Student: This site on the ribosomal silencing factor RsfS mixes exposed aromatic rings and leucines with charged side chains. How does a minibinder cover the greasy parts while satisfying their polar neighbours?

The target is: MTAPRASAPIEPAQLADLVANYASDVKAQDIVELDLRGVLGYTDYFVVATGGSDRQVKAIHDRIHENMKKDHGLLPRRVEGVSESRWILMDYLDVIVHIFTAEAREYYRLEQLWGEAPKREIE

The starting binder, 68 residues long, is: MSELVKKALELVKRIMAKRDDPDEEDYEELARVIDEIDLEELKELWKEAGYSLSFAMMGAEEVVKRKQ

Predicted starting complex, target first:
């Protein structure tokens, strides 16, 4: 089957991979997929990425937003934090994207919170 | 559920109810509570409030930074 023109449902793990790969395309650092099924009741995965500056955090957000829309017809239900771009959250329901500066990532303690969850690092 | 977690959840609920114009005092109090909770309490907040916690914490950080 070739990729259909009308979007087929994307499995949550595939959705996380798409997001992580878009972040990688713009050289986001420390990209991690966290498998939170059975841990959080409201989502399946976090995708966490780091930008070297608030401008790169914004660029990572922009790449994900534009390519998810263009390639898959998907928009996030909610996006927060774009104006400051220290921490941007993009809610794709089954996947929640967190994009941080390095300082904010350390401050918000996400790596400490979910260090036990199965995770994948994306190059 | 600890008293700090209950307080934080109450503050998050109030912030979300007025999300277009939340009270600055609610953000300040949330920042104080978050500074006091331990890691296990913070995990519990994420399980209970997730997105709402993220929204409220971003606002709390902005309020605290403005006062520096």
């Amino acid at each position: 089957m070739t990729a259909p023109r009308a979007s087929a449902p994307i499995e949550p793990a595939q959705l996380a991979d798409l997001v992580a790969n878009y972040a990688s395309d713009v050289k986001a650092q420390d990209i991690v997929e966290l498998d939170l099924r059975g841990v959080l009741g409201y989502t399946d995965y976090f995708v966490v990425a780091t930008g070297g500056s608030d401008r790169q955090v914004k660029a990572i957000h922009d790449r994900i937003h534009e390519n998810m829309k263009k390639d898959h017809g998907l928009l996030p239900r909610r996006v927060e934090g774009v104006s400051e771009s220290r921490w941007i959250l993009m809610d794709y329901l089954d996947v929640i994207v967190h994009i941080f500066t390095a300082e904010a990532r350390e401050y918000y303690r996400l790596e400490q919170l979910w260090g036990e969850a199965p995770k994948r690092e994306i190059e | 559920m600890s008293e700090l977690v209950k307080k934080a959840l109450e503050l998050v609920k109030r912030i979300m109810a007025k999300r277009d114009d939340p009270d600055e005092e609610d953000y300040e109090e949330l920042a104080r509570v978050i500074d006091e909770i331990d890691l296990e309490e913070l995990k519990e907040l994420w399980k209970e409030a997730g997105y709402s916690l993220s929204f409220a914490m971003m606002g709390a950080e902005e309020v605290v930074k403005r006062k520096q």

Tutor: We can compare variants, each built on the parent, meaning the best design so far. All structures and outcomes here are computed predictions, not laboratory measurements.

Student: The first round is G50W. The binder's G50, in helix 4, only grazes target Y42.

Tutor: The modelled interaction gets much stronger, and this becomes the parent. W50 lies against target Y42, L89, D91 and I96, probably filling space that glycine leaves empty.

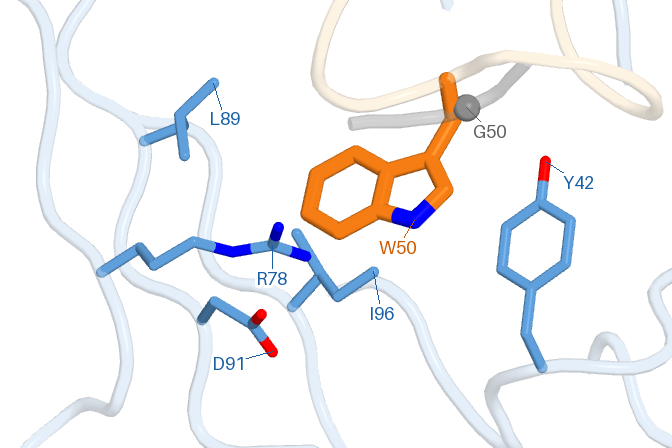
G50W near target Y42, L89, D91 and I96, with the old residue gray, the new orange and the target's blue. These views use one predicted model apiece and draw its polar contacts as dashes; the description keeps to bonds found in a majority of the models.

Student: What about K43L in helix 3? That lysine touches target L113 and W114 and forms a salt bridge with E116.

Tutor: It is predicted to bind more weakly, so K43 stays. Leucine retains only the W114 contact, suggesting that lysine's reach and charge both help.

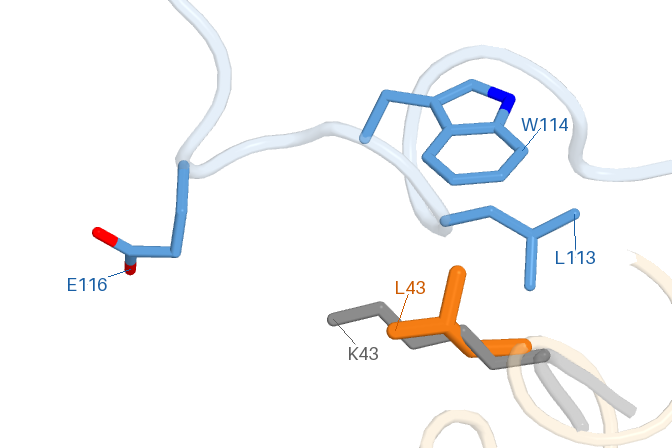
K43L beside target L113, W114 and E116.

Student: Y51H changes a helix 4 tyrosine that rests on target R78, E80 and L89 and hydrogen-bonds to E80.

Tutor: That is predicted to be very damaging. The variant has no reliable placement on the target; perhaps the shorter histidine cannot span the same partners.

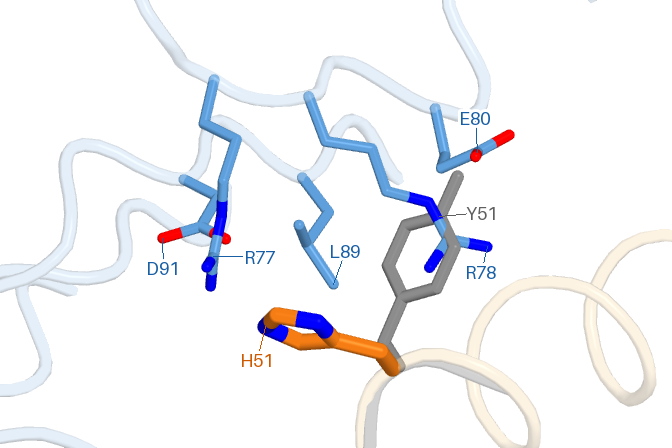
Y51H with target R78, E80 and L89.

Student: And M58V? Further along helix 4, M58 covers target E80, G81, W87 and L89.

Tutor: Predicted binding is far weaker, with no trustworthy arrangement to inspect. Valine is hydrophobic too, but may be too short for this surface.

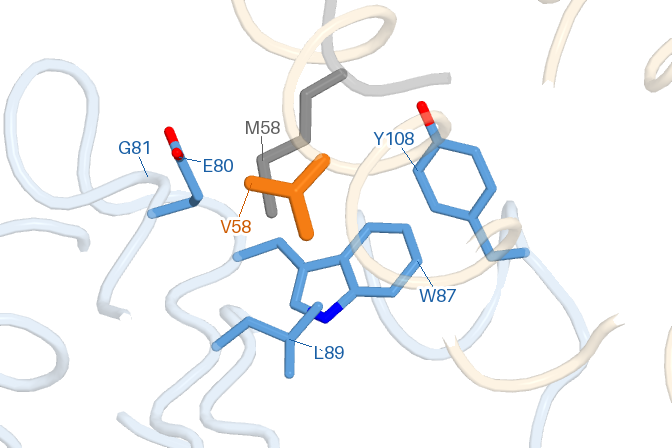
M58V among target E80, G81, W87 and L89.

Student: M58R/E61P changes that methionine along with binder E61, which pairs with target R86 and hydrogen-bonds to Y108.

Tutor: The modelled interaction gets much weaker, and its geometry is uncertain. Arginine brings charge to a largely greasy patch and proline can break a helix, but their effects cannot be separated.

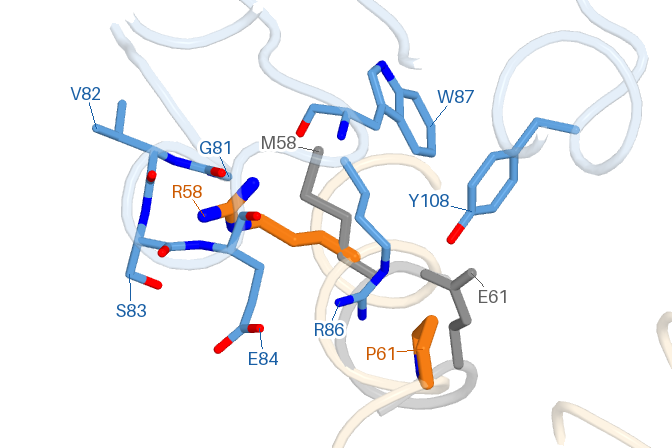
M58R/E61P laid onto the parent's pose, near target E84, R86, W87 and Y108.

Student: What does W50P do, replacing the ring against target Y42, L89, D91 and I96?

Tutor: It is predicted to be highly damaging, leaving no dependable complex. Proline probably sacrifices the broad contact and may distort the backbone.

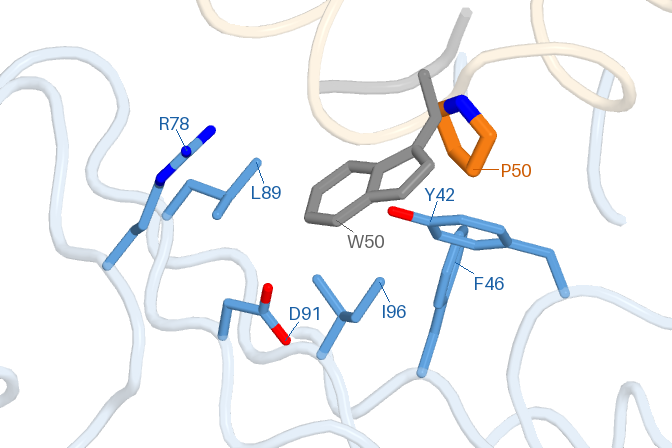
W50P with target Y42, L89, D91 and I96.

Student: And W50Y, facing those same partners?

Tutor: It is predicted to bind far more weakly, so W50 stays. Tyrosine still touches target Y42, L89 and I96, and hydrogen-bonds to D91. Those contacts hardly explain the loss, though tryptophan's larger face may fit better.

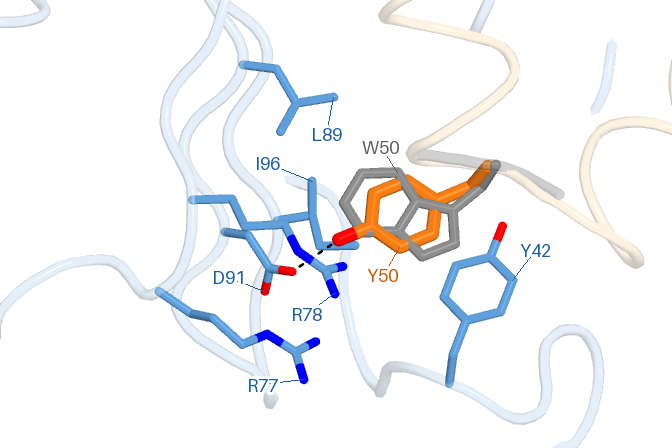
W50Y beside target Y42, L89, D91 and I96.

Student: Y51W enlarges the ring that meets target R78, E80 and L89.

Tutor: The modelled interaction weakens sharply, and no convincing pose emerges. With histidine also disfavored, tyrosine's shape and its hydroxyl's position near E80 seem to matter.

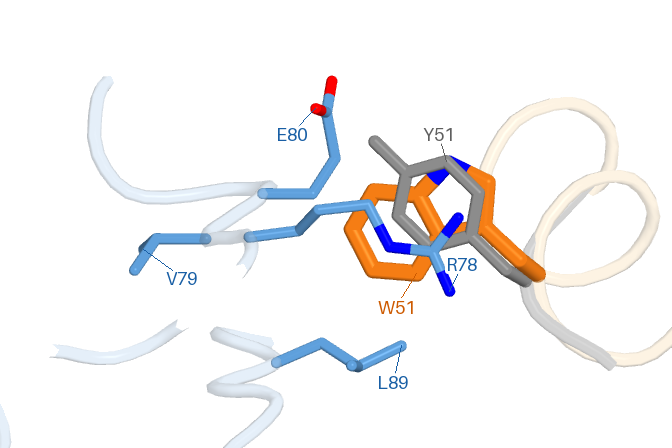
Y51W near target R78, E80 and L89.

Student: How about E48F? Binder E48, in helix 3, has no consistent target contact.

Tutor: It is predicted to be very damaging, and the binder's placement becomes unclear. Direct contacts do not explain this.

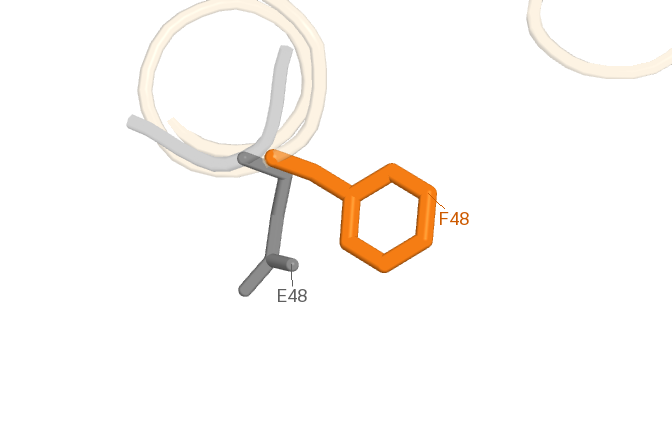
E48F, with no target residue close enough to draw.

Student: S54T adds a methyl group to a helix 4 serine resting on target W87.

Tutor: Predicted binding is weaker. Threonine reaches target W87 and L89, but binder Y51 loses target L89 and binder F55 loses target E80. The methyl may crowd its neighbours.

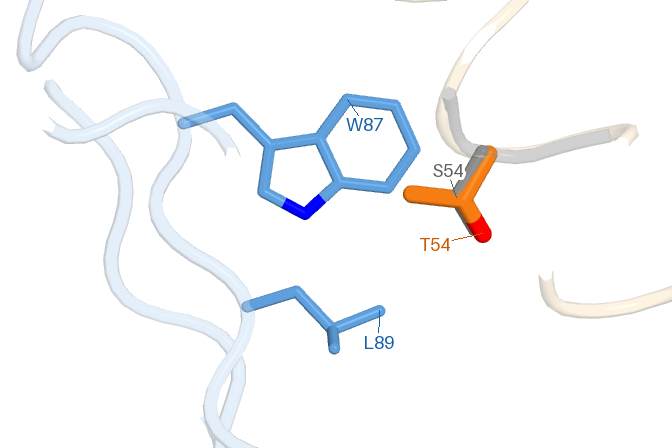
S54T against target W87 and L89.

Student: F55Y adds a hydroxyl to the adjacent phenylalanine, which touches target E80.

Tutor: The edit is predicted to be tolerated, with essentially no change, and the parent keeps F55. Tyrosine touches E80 too, its hydroxyl apparently adding little.

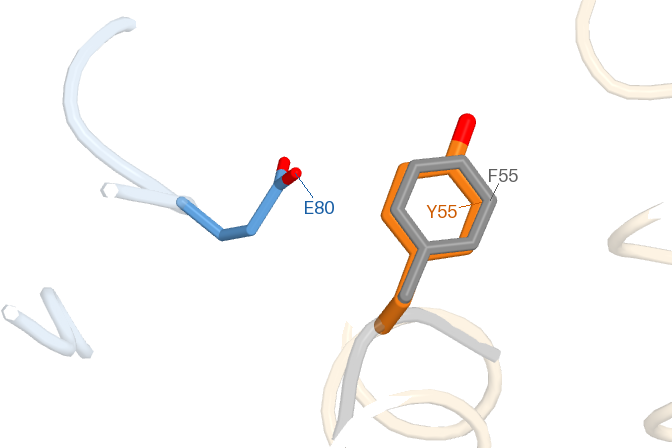
F55Y next to target E80.

Student: What of M58A, trimming the side chain over target E80, G81, W87 and L89?

Tutor: The modelled interaction gets much weaker, without a credible bound arrangement. As with valine, lost reach is a likely cause.

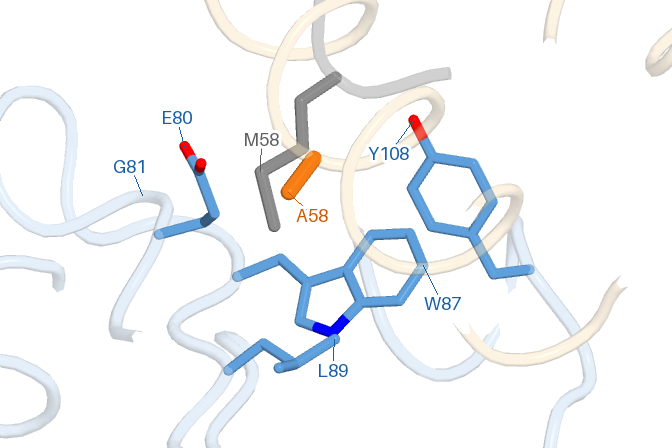
M58A with target E80, G81, W87 and L89.

Student: I34L alters a helix 2 residue with no lasting hold on the target.

Tutor: It is predicted to bind more tightly and is carried forward. Leucine makes no regular target contact either, so the reason is unclear; it may simply suit the helix better.

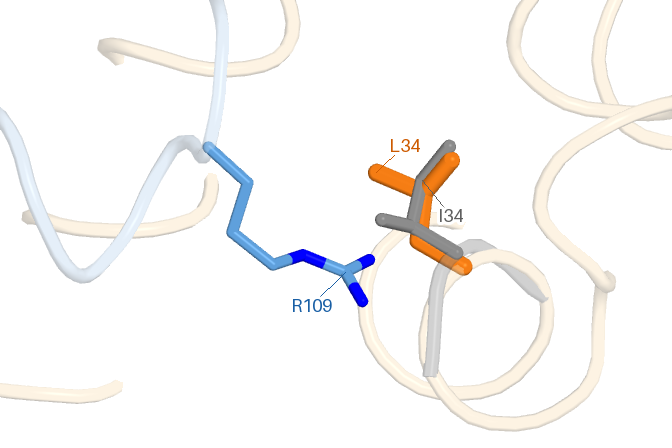
I34L with target R109.

Student: Next is E61L/E62Q. Binder E61 pairs with target R86, touches Y107 and hydrogen-bonds to Y108, while binder E62 sits against the like-charged target E84.

Tutor: Together they weaken the modelled interaction. L61 keeps those neighbours without the polar bonds, and Q62 still touches E84. Losing the bonds may outweigh any relief from repulsion, though neither edit is isolated.

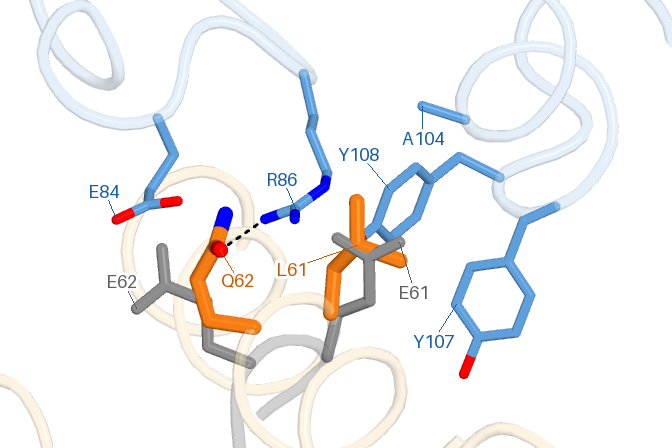
E61L/E62Q near target E84, R86, Y107 and Y108.

Student: R19G removes a loop arginine that forms a salt bridge with target E80 in this parent.

Tutor: That is predicted to be damaging, so R19 stays. Glycine has no steady partner, and the missing charge pair or a looser loop could be responsible.

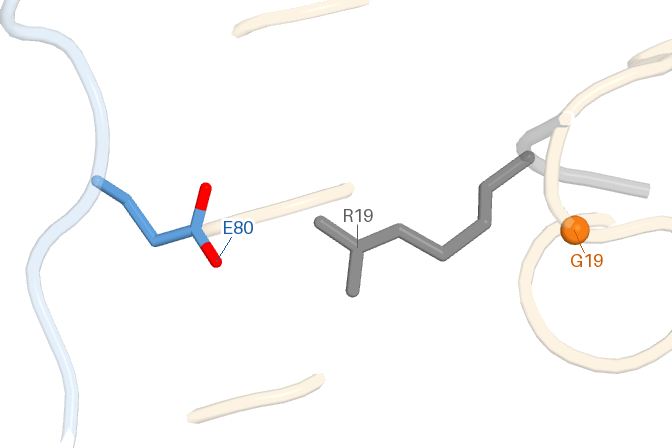
R19G beside target E80.

Student: And L39M/L42M? Both helix 3 leucines lean on target L113.

Tutor: The pair is predicted to be strongly advantageous and joins the parent. M42 rests on L113, while M39 only brushes it. Binder W46 gains target F46, and binder M57 shifts its packing from target Y108 to W87. Flexible methionines may let the helices settle better, but neither gets individual credit.

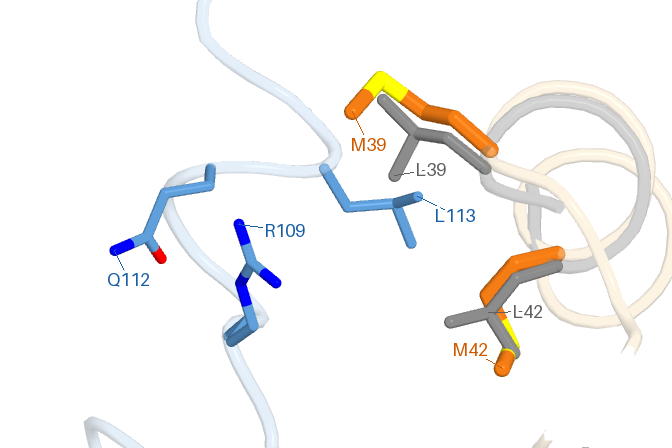
L39M/L42M near target R109, Q112 and L113.

Student: Y51G takes away the ring against target R78, E80 and L89.

Tutor: Binding is predicted to be far weaker, with no well-defined pose. Glycine can supply neither the packing nor the hydrogen bond, which again suggests a specific need for tyrosine.

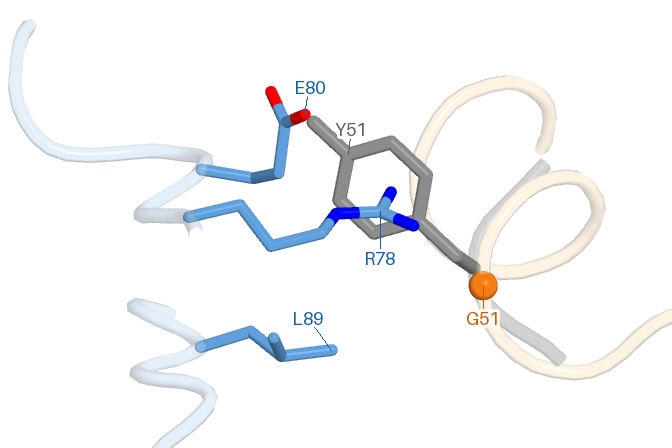
Y51G with target R78, E80 and L89.

Student: What happens with M58I, where methionine still covers target E80, G81, W87 and L89?

Tutor: The modelled interaction gets weaker, and M58 stays. Isoleucine keeps E80 and W87 but misses G81 and L89. It plausibly fills more space than valine or alanine while lacking methionine's reach.

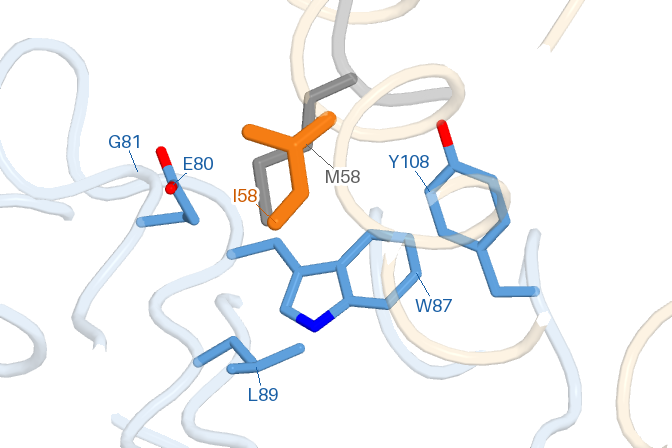
M58I among target E80, G81, W87 and L89.

Student: Which design is best overall?

Tutor: The one carrying I34L/L39M/L42M/G50W, which is predicted to bind far more tightly than the start and has a confidently modelled interface.

Its sequence is: MSELVKKALELVKRIMAKRDDPDEEDYEELARVLDEIDMEEMKELWKEAWYSLSFAMMGAEEVVKRKQ

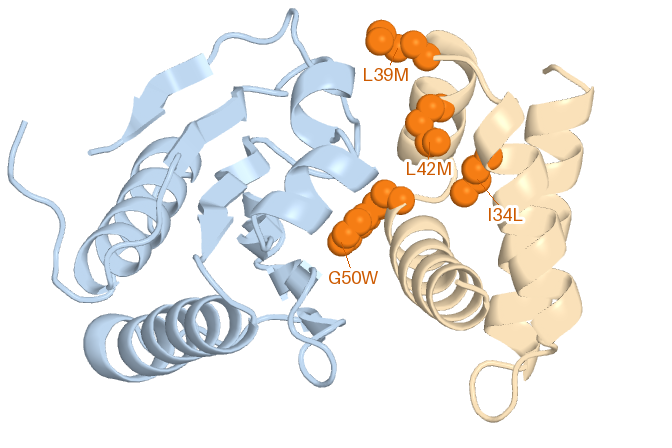
The final complex, with the target pale blue, the binder pale orange and side chains differing from the start as orange spheres.

Student: So what does this target want from a binder?

Tutor: The predictions favor large, well-matched side chains over its hydrophobic surface: tryptophan at binder position 50 against target Y42, L89 and I96, tyrosine at 51 bonding to target E80, and long, unbranched methionine at 58 over target W87 and L89. Binder W46 nestles among target F46, W87, H98, L110, L113 and W114, although no edit tests it. Serine is preferred to threonine at 54, while 55 accepts phenylalanine or tyrosine.

Around that core, they favor leucine at 34, the methionine pair at 39 and 42, and complementary charges, with binder R19, K43 and E61 facing target E80, E116 and R86 respectively. They argue against shrinking the core side chains, swapping the rings at 50 and 51 for other aromatics, putting proline in helix 4, giving up salt bridges, or assuming that a position without target contacts, such as 48, is free to change.